The binder covered a largely helical, mostly nonpolar face of transmembrane protein 229B from teleost fish. Aromatic and aliphatic side chains filled the middle of this surface, while histidine, asparagine and arginine formed a polar rim at one end. All structures and outcomes described here were predicted by computation, and none was measured in an experiment.

The target sequence, possibly one domain of the protein, was: MDARKLNVRRVRGSNEQGTGVEDEAAAESSHPLSSLARLYMYALHGCLCEVAFTAVWDWCRTQDRRLAGHSSLWALPMYATAIYLMESLRAMLLAQHHSLPVRLTAYTMFIYLWEFSWGVGLRLLGACPWDYSDHRYNLGGLVTLEYAVPWAVAAFIAEQHVIRNTLRIRLLN

The starting binder, an 80-residue miniprotein, was: QSKEEEKEEKDEKVFEAYFRPMLIEFQIVMALAVLQFLRQDDDSDPEDIEEVIELLEELFDEFVEAQEELGEAFDEAEAS

Predicted complex (target, then binder):
Amino acid sequence: MDARKLNVRRVRGSNEQGTGVEDEAAAESSHPLSSLARLYMYALHGCLCEVAFTAVWDWCRTQDRRLAGHSSLWALPMYATAIYLMESLRAMLLAQHHSLPVRLTAYTMFIYLWEFSWGVGLRLLGACPWDYSDHRYNLGGLVTLEYAVPWAVAAFIAEQHVIRNTLRIRLLN
Amino acid sequence: QSKEEEKEEKDEKVFEAYFRPMLIEFQIVMALAVLQFLRQDDDSDPEDIEEVIELLEELFDEFVEAQEELGEAFDEAEAS
Repeated sequence: MDARKLNVRRVRGSNEQGTGVEDEAAAESSHPLSSLARLYMYALHGCLCEVAFTAVWDWCRTQDRRLAGHSSLWALPMYATAIYLMESLRAMLLAQHHSLPVRLTAYTMFIYLWEFSWGVGLRLLGACPWDYSDHRYNLGGLVTLEYAVPWAVAAFIAEQHVIRNTLRIRLLN
Repeated sequence: QSKEEEKEEKDEKVFEAYFRPMLIEFQIVMALAVLQFLRQDDDSDPEDIEEVIELLEELFDEFVEAQEELGEAFDEAEAS
């Protein structure tokens, strides 16, 4: 009984079955992405951006033209859960009509909290793949103020594209 | 034109418009990596930093423009 409520079927076009079937199929024809699907997209989005950033960073630093960026499998759940929680933060900030600078500040503060929390947890497991100890304004090597601008830019992209447009995607049933 | 053909055209417009902000995003991320490196490098030329900032400003303008285009595509697809 409950499995039938998750009906995923292909909508047939205007063939022999006519307008009545098309109207019913159109009414059942699309749905928003599930939370799991959005988490998947957010994980890949964050990880790919990290690979692109690190590839260019390493190129600038070492002149390595291979553009071999790097990431960790831990980045997948970190980015997925961060951006997923930002869905709610975005909805609240926009509903309350906060200005862009206020919204970006709120997101950046959240991103720092999230990075620090994951950093602590991963460090306890001996698995933290980053270390900012070489940065002047770092905290325990887990976060650094030098990245405030990159995180604010990431938050802008997340608010204006990654979250907004992912929430508008519809899939056929 | 049939309703099915009109819907397919609008869905294709959304699909095509989606790629522009995605590509600009990667350009922003890459330019941001250059900027972050130059800000940390003691030997960096301040003029190079300014050039990257100007590039980022252009990319942000293009990003906003692409968001408007995609929003219009979504609006048209939903209105049908």

The binder's first helix ran across target H45, C49, F53, V56 and W57, and its second passed from target F156 toward N165 and R168. Each design was compared with the parent sequence, the best found up to that point. Mutations always refer to the binder.

The first design was E25V+L32N. Binder E25 had hydrogen-bonded to target H45 and rested on C49 and I157, while L32 lay against target P150 and V153. The modelled interaction was essentially unchanged. V25 gave up the hydrogen bond but touched target I157 and H161, and N32 kept the leucine's partners and added F53, so neither original side chain seemed indispensable.

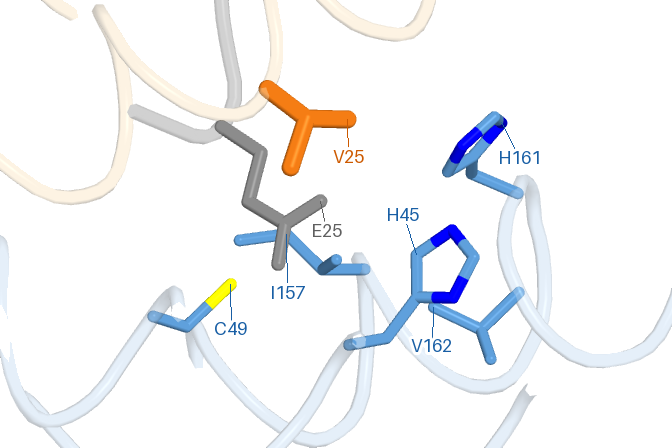
E25V beside target H45, C49, I157 and H161, with the old side chain gray, the new one orange and target residues blue. These views use one predicted model apiece and draw its polar contacts as dashes; the text follows the consensus of the predictions, so the two can differ.

E25V+A33L+F63M combined that valine with mutations at A33, which faced target F53 and V56, and F63, which covered target F156, I157 and H161. A large loss was predicted, and the binder could not be placed reliably. Since E25V had been tolerated before, crowding at position 33 or removal of the ring at 63 was the likelier cause.

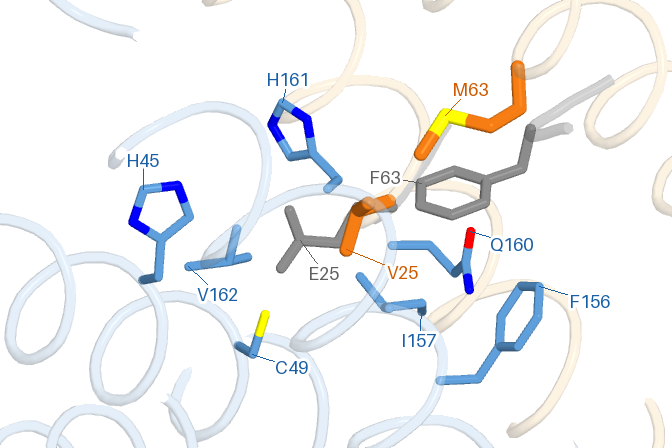
E25V and F63M with target H45, C49, F156, I157 and H161.

Q67N+G71Q altered the second helix, where Q67 had hydrogen-bonded to target H161, R164 and N165, and G71 had only grazed target R168. This design outperformed the start in silico and became the parent sequence. N67 retained only the hydrogen bond to N165, but Q71 lay along R164 and hydrogen-bonded to N165 and R168. An amide in place of glycine plausibly suited this polar rim and steadied the helix, although the mutations were not tested separately.

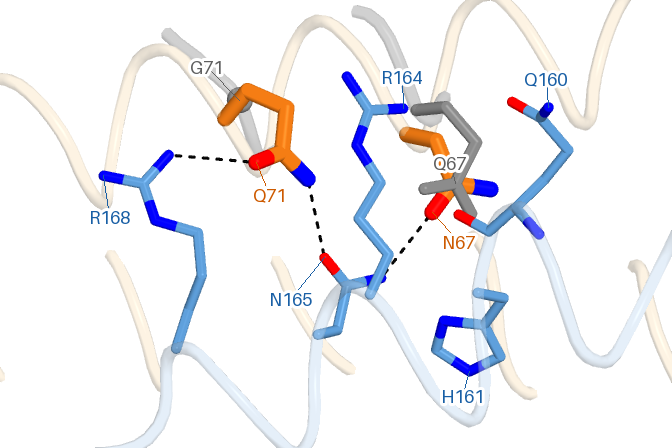
Q67N and G71Q with target H161, R164, N165 and R168.

E25Q+F63I+L70Y replaced the glutamate bonded to target H45, the ring over target F156 and a leucine against target N165. The modelled interaction became much weaker. Q25 lost H45, I63 scarcely reached F156 and H161, and Y70 stayed on N165 while binder F74 left it. The shorter, branched isoleucine probably could not cover the patch that phenylalanine had filled.

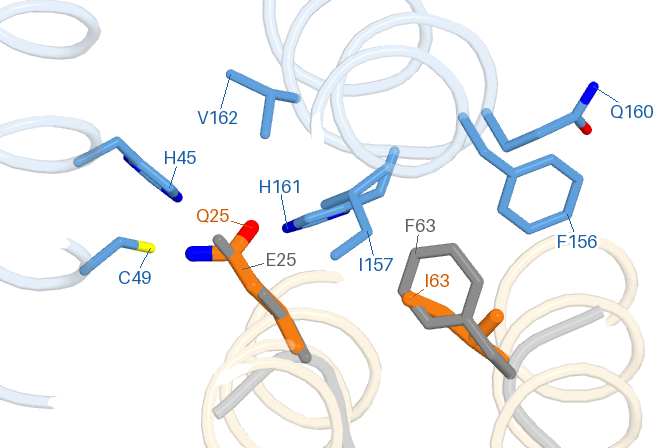
E25Q and F63I with target H45, C49, F156, I157 and H161.

In K3R+F15L+L32V, only L32 had a steady hold on the target, at P150 and V153. The combination was predicted to be harmless. R3 and L15 made no lasting contact, and V32 kept both partners, suggesting that a smaller aliphatic group sufficed.

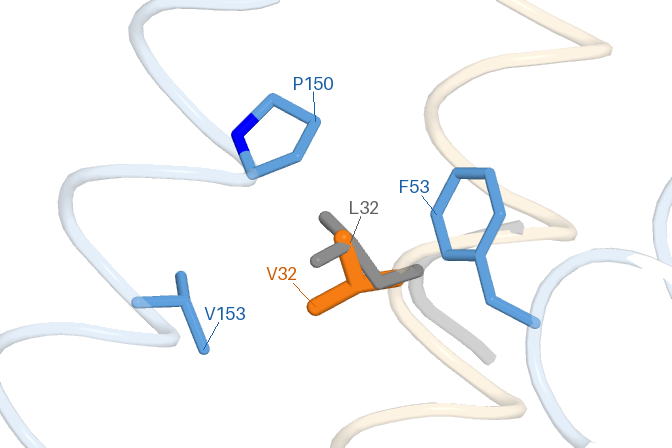
L32V beside target F53, P150 and V153.

K7R+L32V paired the same shortening over target P150 and V153 with a mutation at a lysine that had no regular target partner. Neither gain nor loss was predicted. R7 likewise found no partner, and valine again appeared to do the leucine's job.

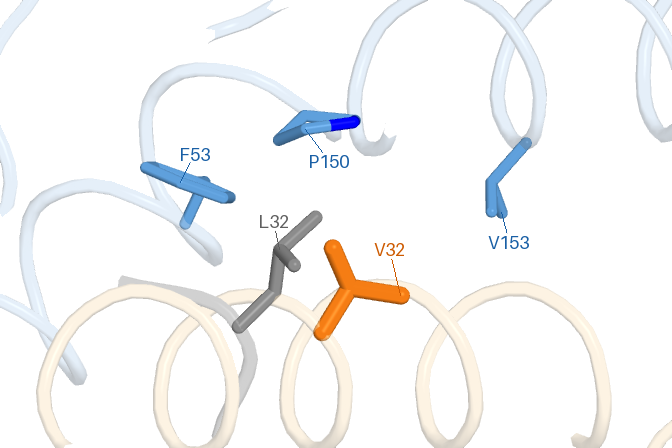
Target F53, P150 and V153 around L32V.

A33Y+Q36F changed the alanine facing target F53 and V56, and a glutamine that touched target F53, W57 and P150 and hydrogen-bonded to the E146 backbone. It badly underperformed the parent sequence in silico. Y33 retained only F53, while F36 made glancing contacts and could not form the hydrogen bond. Two added rings probably exceeded the available space.

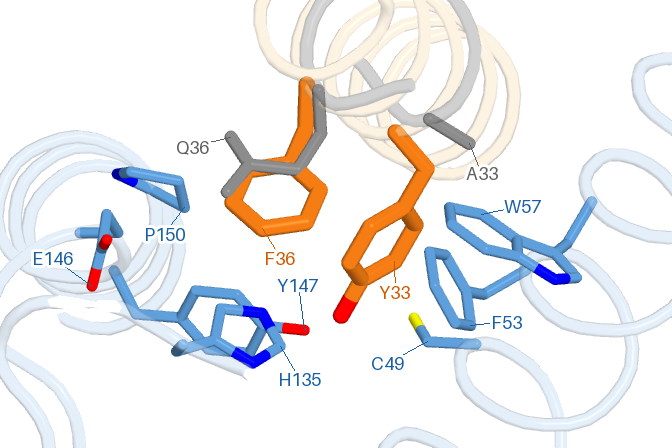
Q36F and A33Y with target F53, W57, E146 and P150.

F37Y+F60L involved two binder phenylalanines, F37 on target W57, C60 and R61, and F60 on target V153 and F156. The predicted interaction held level. Y37 preserved the ring's contacts, and although L60 lost V153, binder V64 joined it on F156, perhaps compensating.

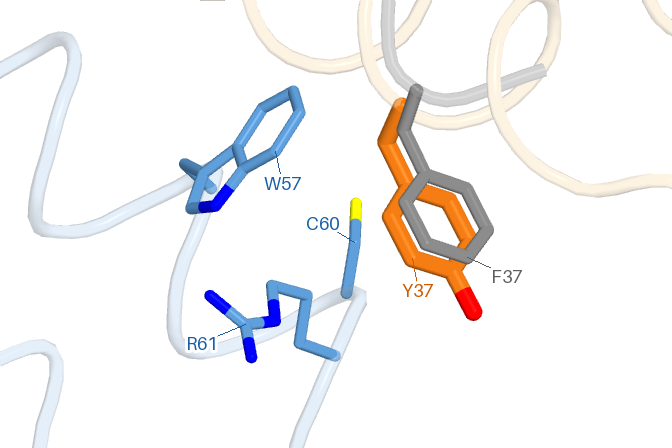
F37Y against target W57, C60 and R61.

A33Y+Q40S returned to the alanine over target F53 and V56, together with a glutamine that brushed target W57, H135, E146 and Y147. The pair was predicted to be very harmful. Y33 touched F53, Y147 and P150, and S40 only skimmed W57. Binder E25 and V29 lost target C49, and binder Q36 lost F53, as though the tyrosine had levered the helix away.

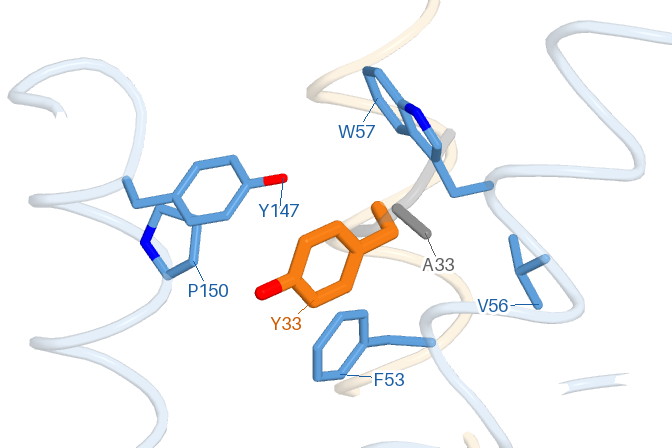
A33Y among target F53, V56, W57, Y147 and P150.

L32A+A33E+F60Y altered the binder's contacts with target P150 and V153, with F53 and V56, and with V153 and F156, respectively. The predicted loss was large. A32 lost its hold, Y60 kept only F156, and E33 sat against F53, V56 and W57. Placing a carboxylate among nonpolar groups was probably costly, as was uncovering V153.

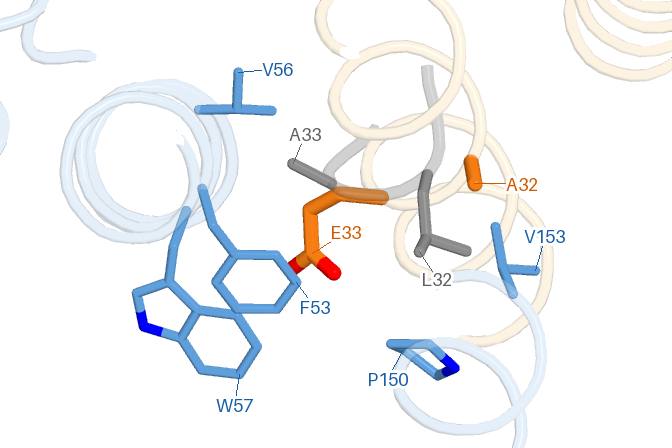
A33E and L32A with target F53, V56, W57, P150 and V153.

In M30F+Q40K+L70F, the methionine had touched target V56, the glutamine had been loosely placed near target E146, and the leucine had met target N165. The modelled interaction weakened, even though F30 added W59, K40 formed a salt bridge with E146 and F70 reached R168. Binder F74 again lost N165, hinting that a ring at position 70 competed with it.

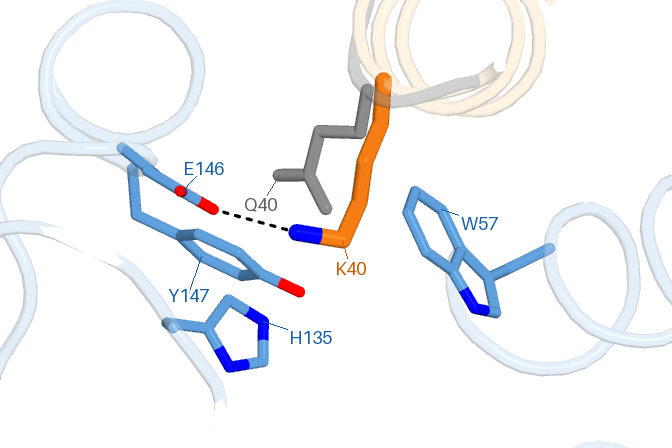
Q40K near target W57, H135, E146 and Y147.

L32V+F37Y brought together mutations at the leucine on target P150 and V153 and the phenylalanine on target W57, C60 and R61. It matched the parent sequence in silico. Both positions kept their partners, as expected of conservative replacements.

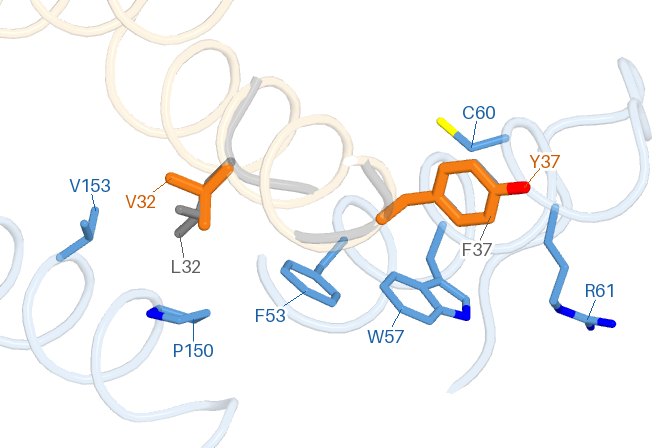
F37Y and L32V with target W57, C60, R61, P150 and V153.

F26M+Q71H+F74A replaced a ring on target L48 and C49, the glutamine bonded to target N165 and R168, and a second ring lying on that same pair. These mutations were predicted to be harmful. H71 hydrogen-bonded to R164, N165 and R168, but M26 and A74 made only faint contacts. Lost aromatic packing probably outweighed anything the histidine offered.

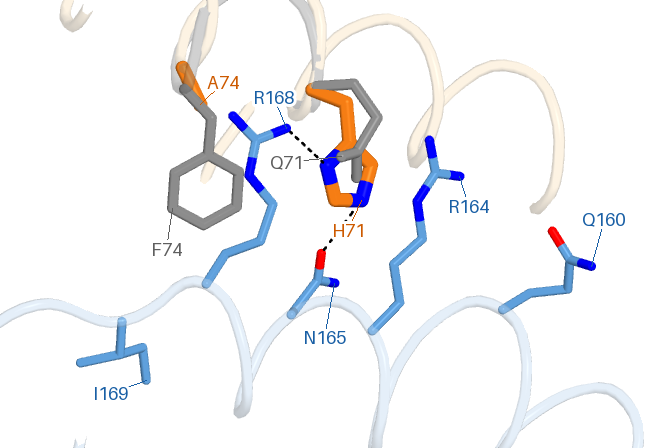
Q71H and F74A with target R164, N165 and R168.

P21R+F74I changed a proline against target H161 and the phenylalanine on target N165 and R168. A loss was predicted. R21 hydrogen-bonded to H161, but I74 kept only R168, binder L70 left N165, and binder E25 and V29 left target C49. Either mutation could have unsettled the fit, though the result again pointed to the ring at 74.

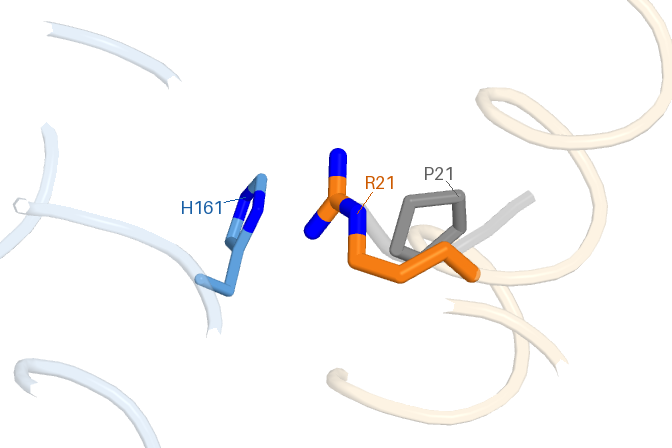
P21R beside target H161.

V29T+Q40R+E68R affected a valine on target C49 and F53, the loosely held Q40, and a glutamate paired with target R164. The modelled interaction stayed about as strong. T29, similar in shape to valine, kept both contacts. R40 made a salt bridge with target E146 while R68 lost the one with R164, so the two effects may have cancelled.

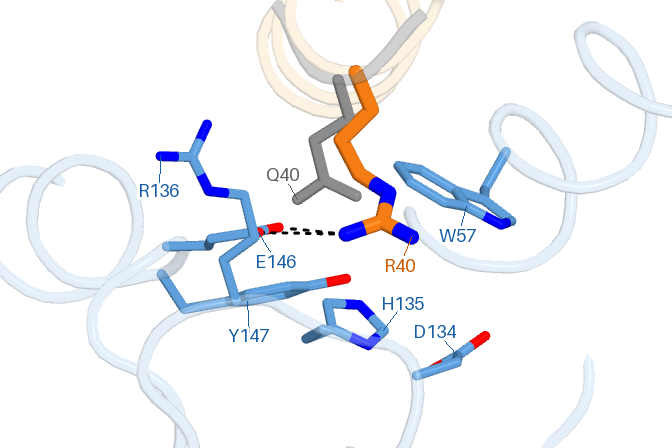
Q40R with target W57, H135 and E146.

Q36N+L70Y+E78F replaced the glutamine bonded to the target E146 backbone, the leucine on target N165 and a glutamate paired with target R168. The design underperformed in silico. N36 kept its packing but lost the hydrogen bond, presumably being too short, and F78 found no stable partner. Y70 bonded to the N165 backbone, yet binder F74 once more lost that residue.

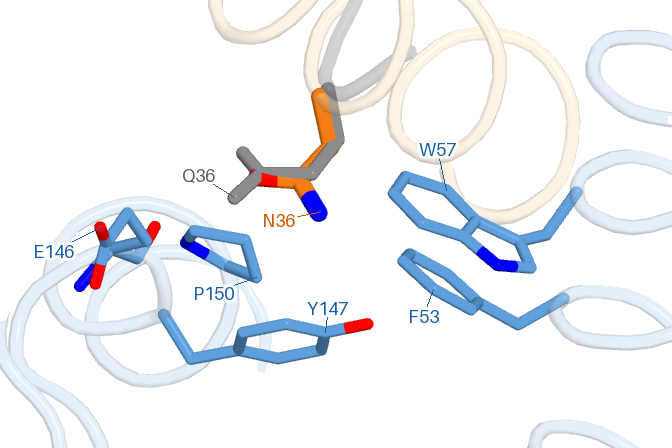
Q36N with target F53, W57, E146 and P150.

In A33F+F37K+E78W, the original residues had faced target F53 and V56, target W57, C60 and R61, and target R168, respectively. The modelled interaction grew far weaker. F33 traded V56 for W57, K37 retained only W57, and W78 exchanged the salt bridge for packing on R168, I169 and R170. Contacts with target C49 vanished as they had with A33Y+Q40S, again suggesting a displaced helix.

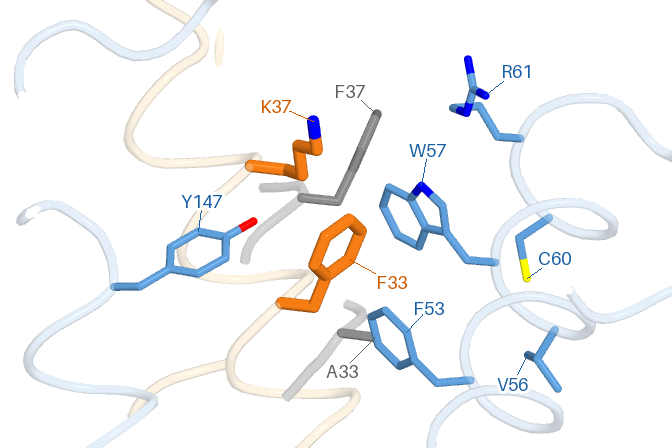
A33F and F37K with target F53, V56, W57, C60 and R61.

P21A+L32V+L70V changed the proline on target H161, the leucine on target P150 and V153, and the leucine on target N165. The set was predicted to be helpful and became the parent sequence. A21 only grazed H161, both valines kept their partners, and binder N67 regained a hydrogen bond to H161. Because L32V had made no difference in earlier combinations, the gain more likely came from P21A or L70V. Removing a proline may have regularized the first helix, but the contacts alone did not settle the cause.

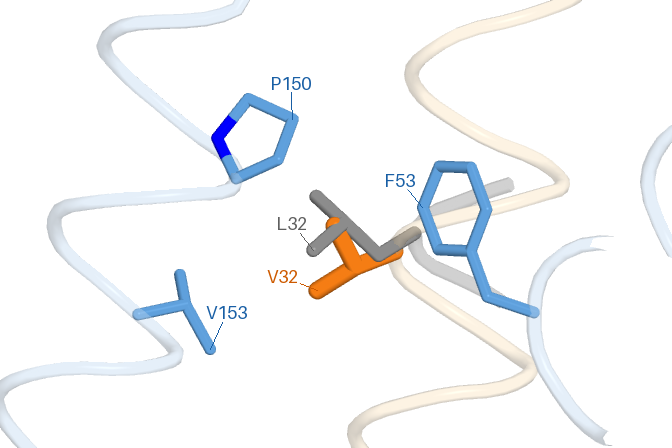
L32V against target F53, P150 and V153.

The best design overall thus carried P21A+L32V+Q67N+L70V+G71Q. It outperformed the start in silico, with a confidently modelled interface.

Its sequence was: QSKEEEKEEKDEKVFEAYFRAMLIEFQIVMAVAVLQFLRQDDDSDPEDIEEVIELLEELFDEFVEANEEVQEAFDEAEAS

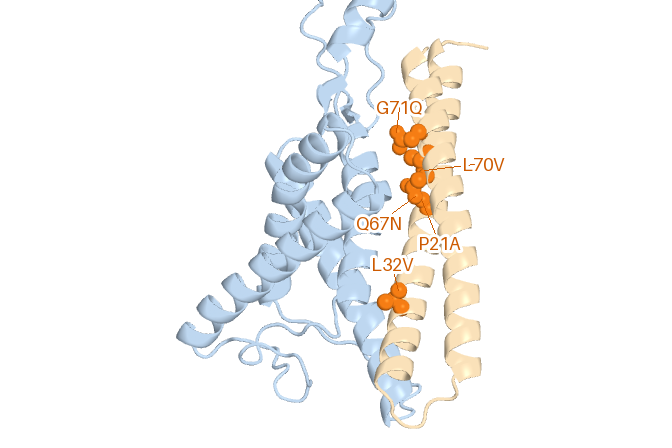
The final complex, with the target pale blue, the binder pale orange and side chains that differ from the start as orange spheres.

Taken together, the predictions favored a close, nonpolar fit across the middle of this target. Alanine suited binder position 33, opposite target F53 and V56: every larger replacement, whether aliphatic, aromatic or acidic, accompanied a large predicted loss, though none was tested alone. Aromatic rings were favored at binder 26 over target L48 and C49, at 37 over W57 and C60, at 63 over F156, I157 and H161, and at 74 over N165 and R168. Valine was enough at binder 32, and positions 25, 29 and 60 accepted some substitution.

At the polar margins, the predictions favored glutamine at binder 36 to reach the target E146 backbone, asparagine at 67 with glutamine at 71 for target H161, N165 and R168, and glutamate at 78 opposite R168. Alanine at binder 21 and valine at 70 completed the preferred set, while a salt bridge from position 40 brought no evident gain. The modelled results argued chiefly against bulk at 33, rings at 70, and giving up the aromatic side chains at 63 and 74.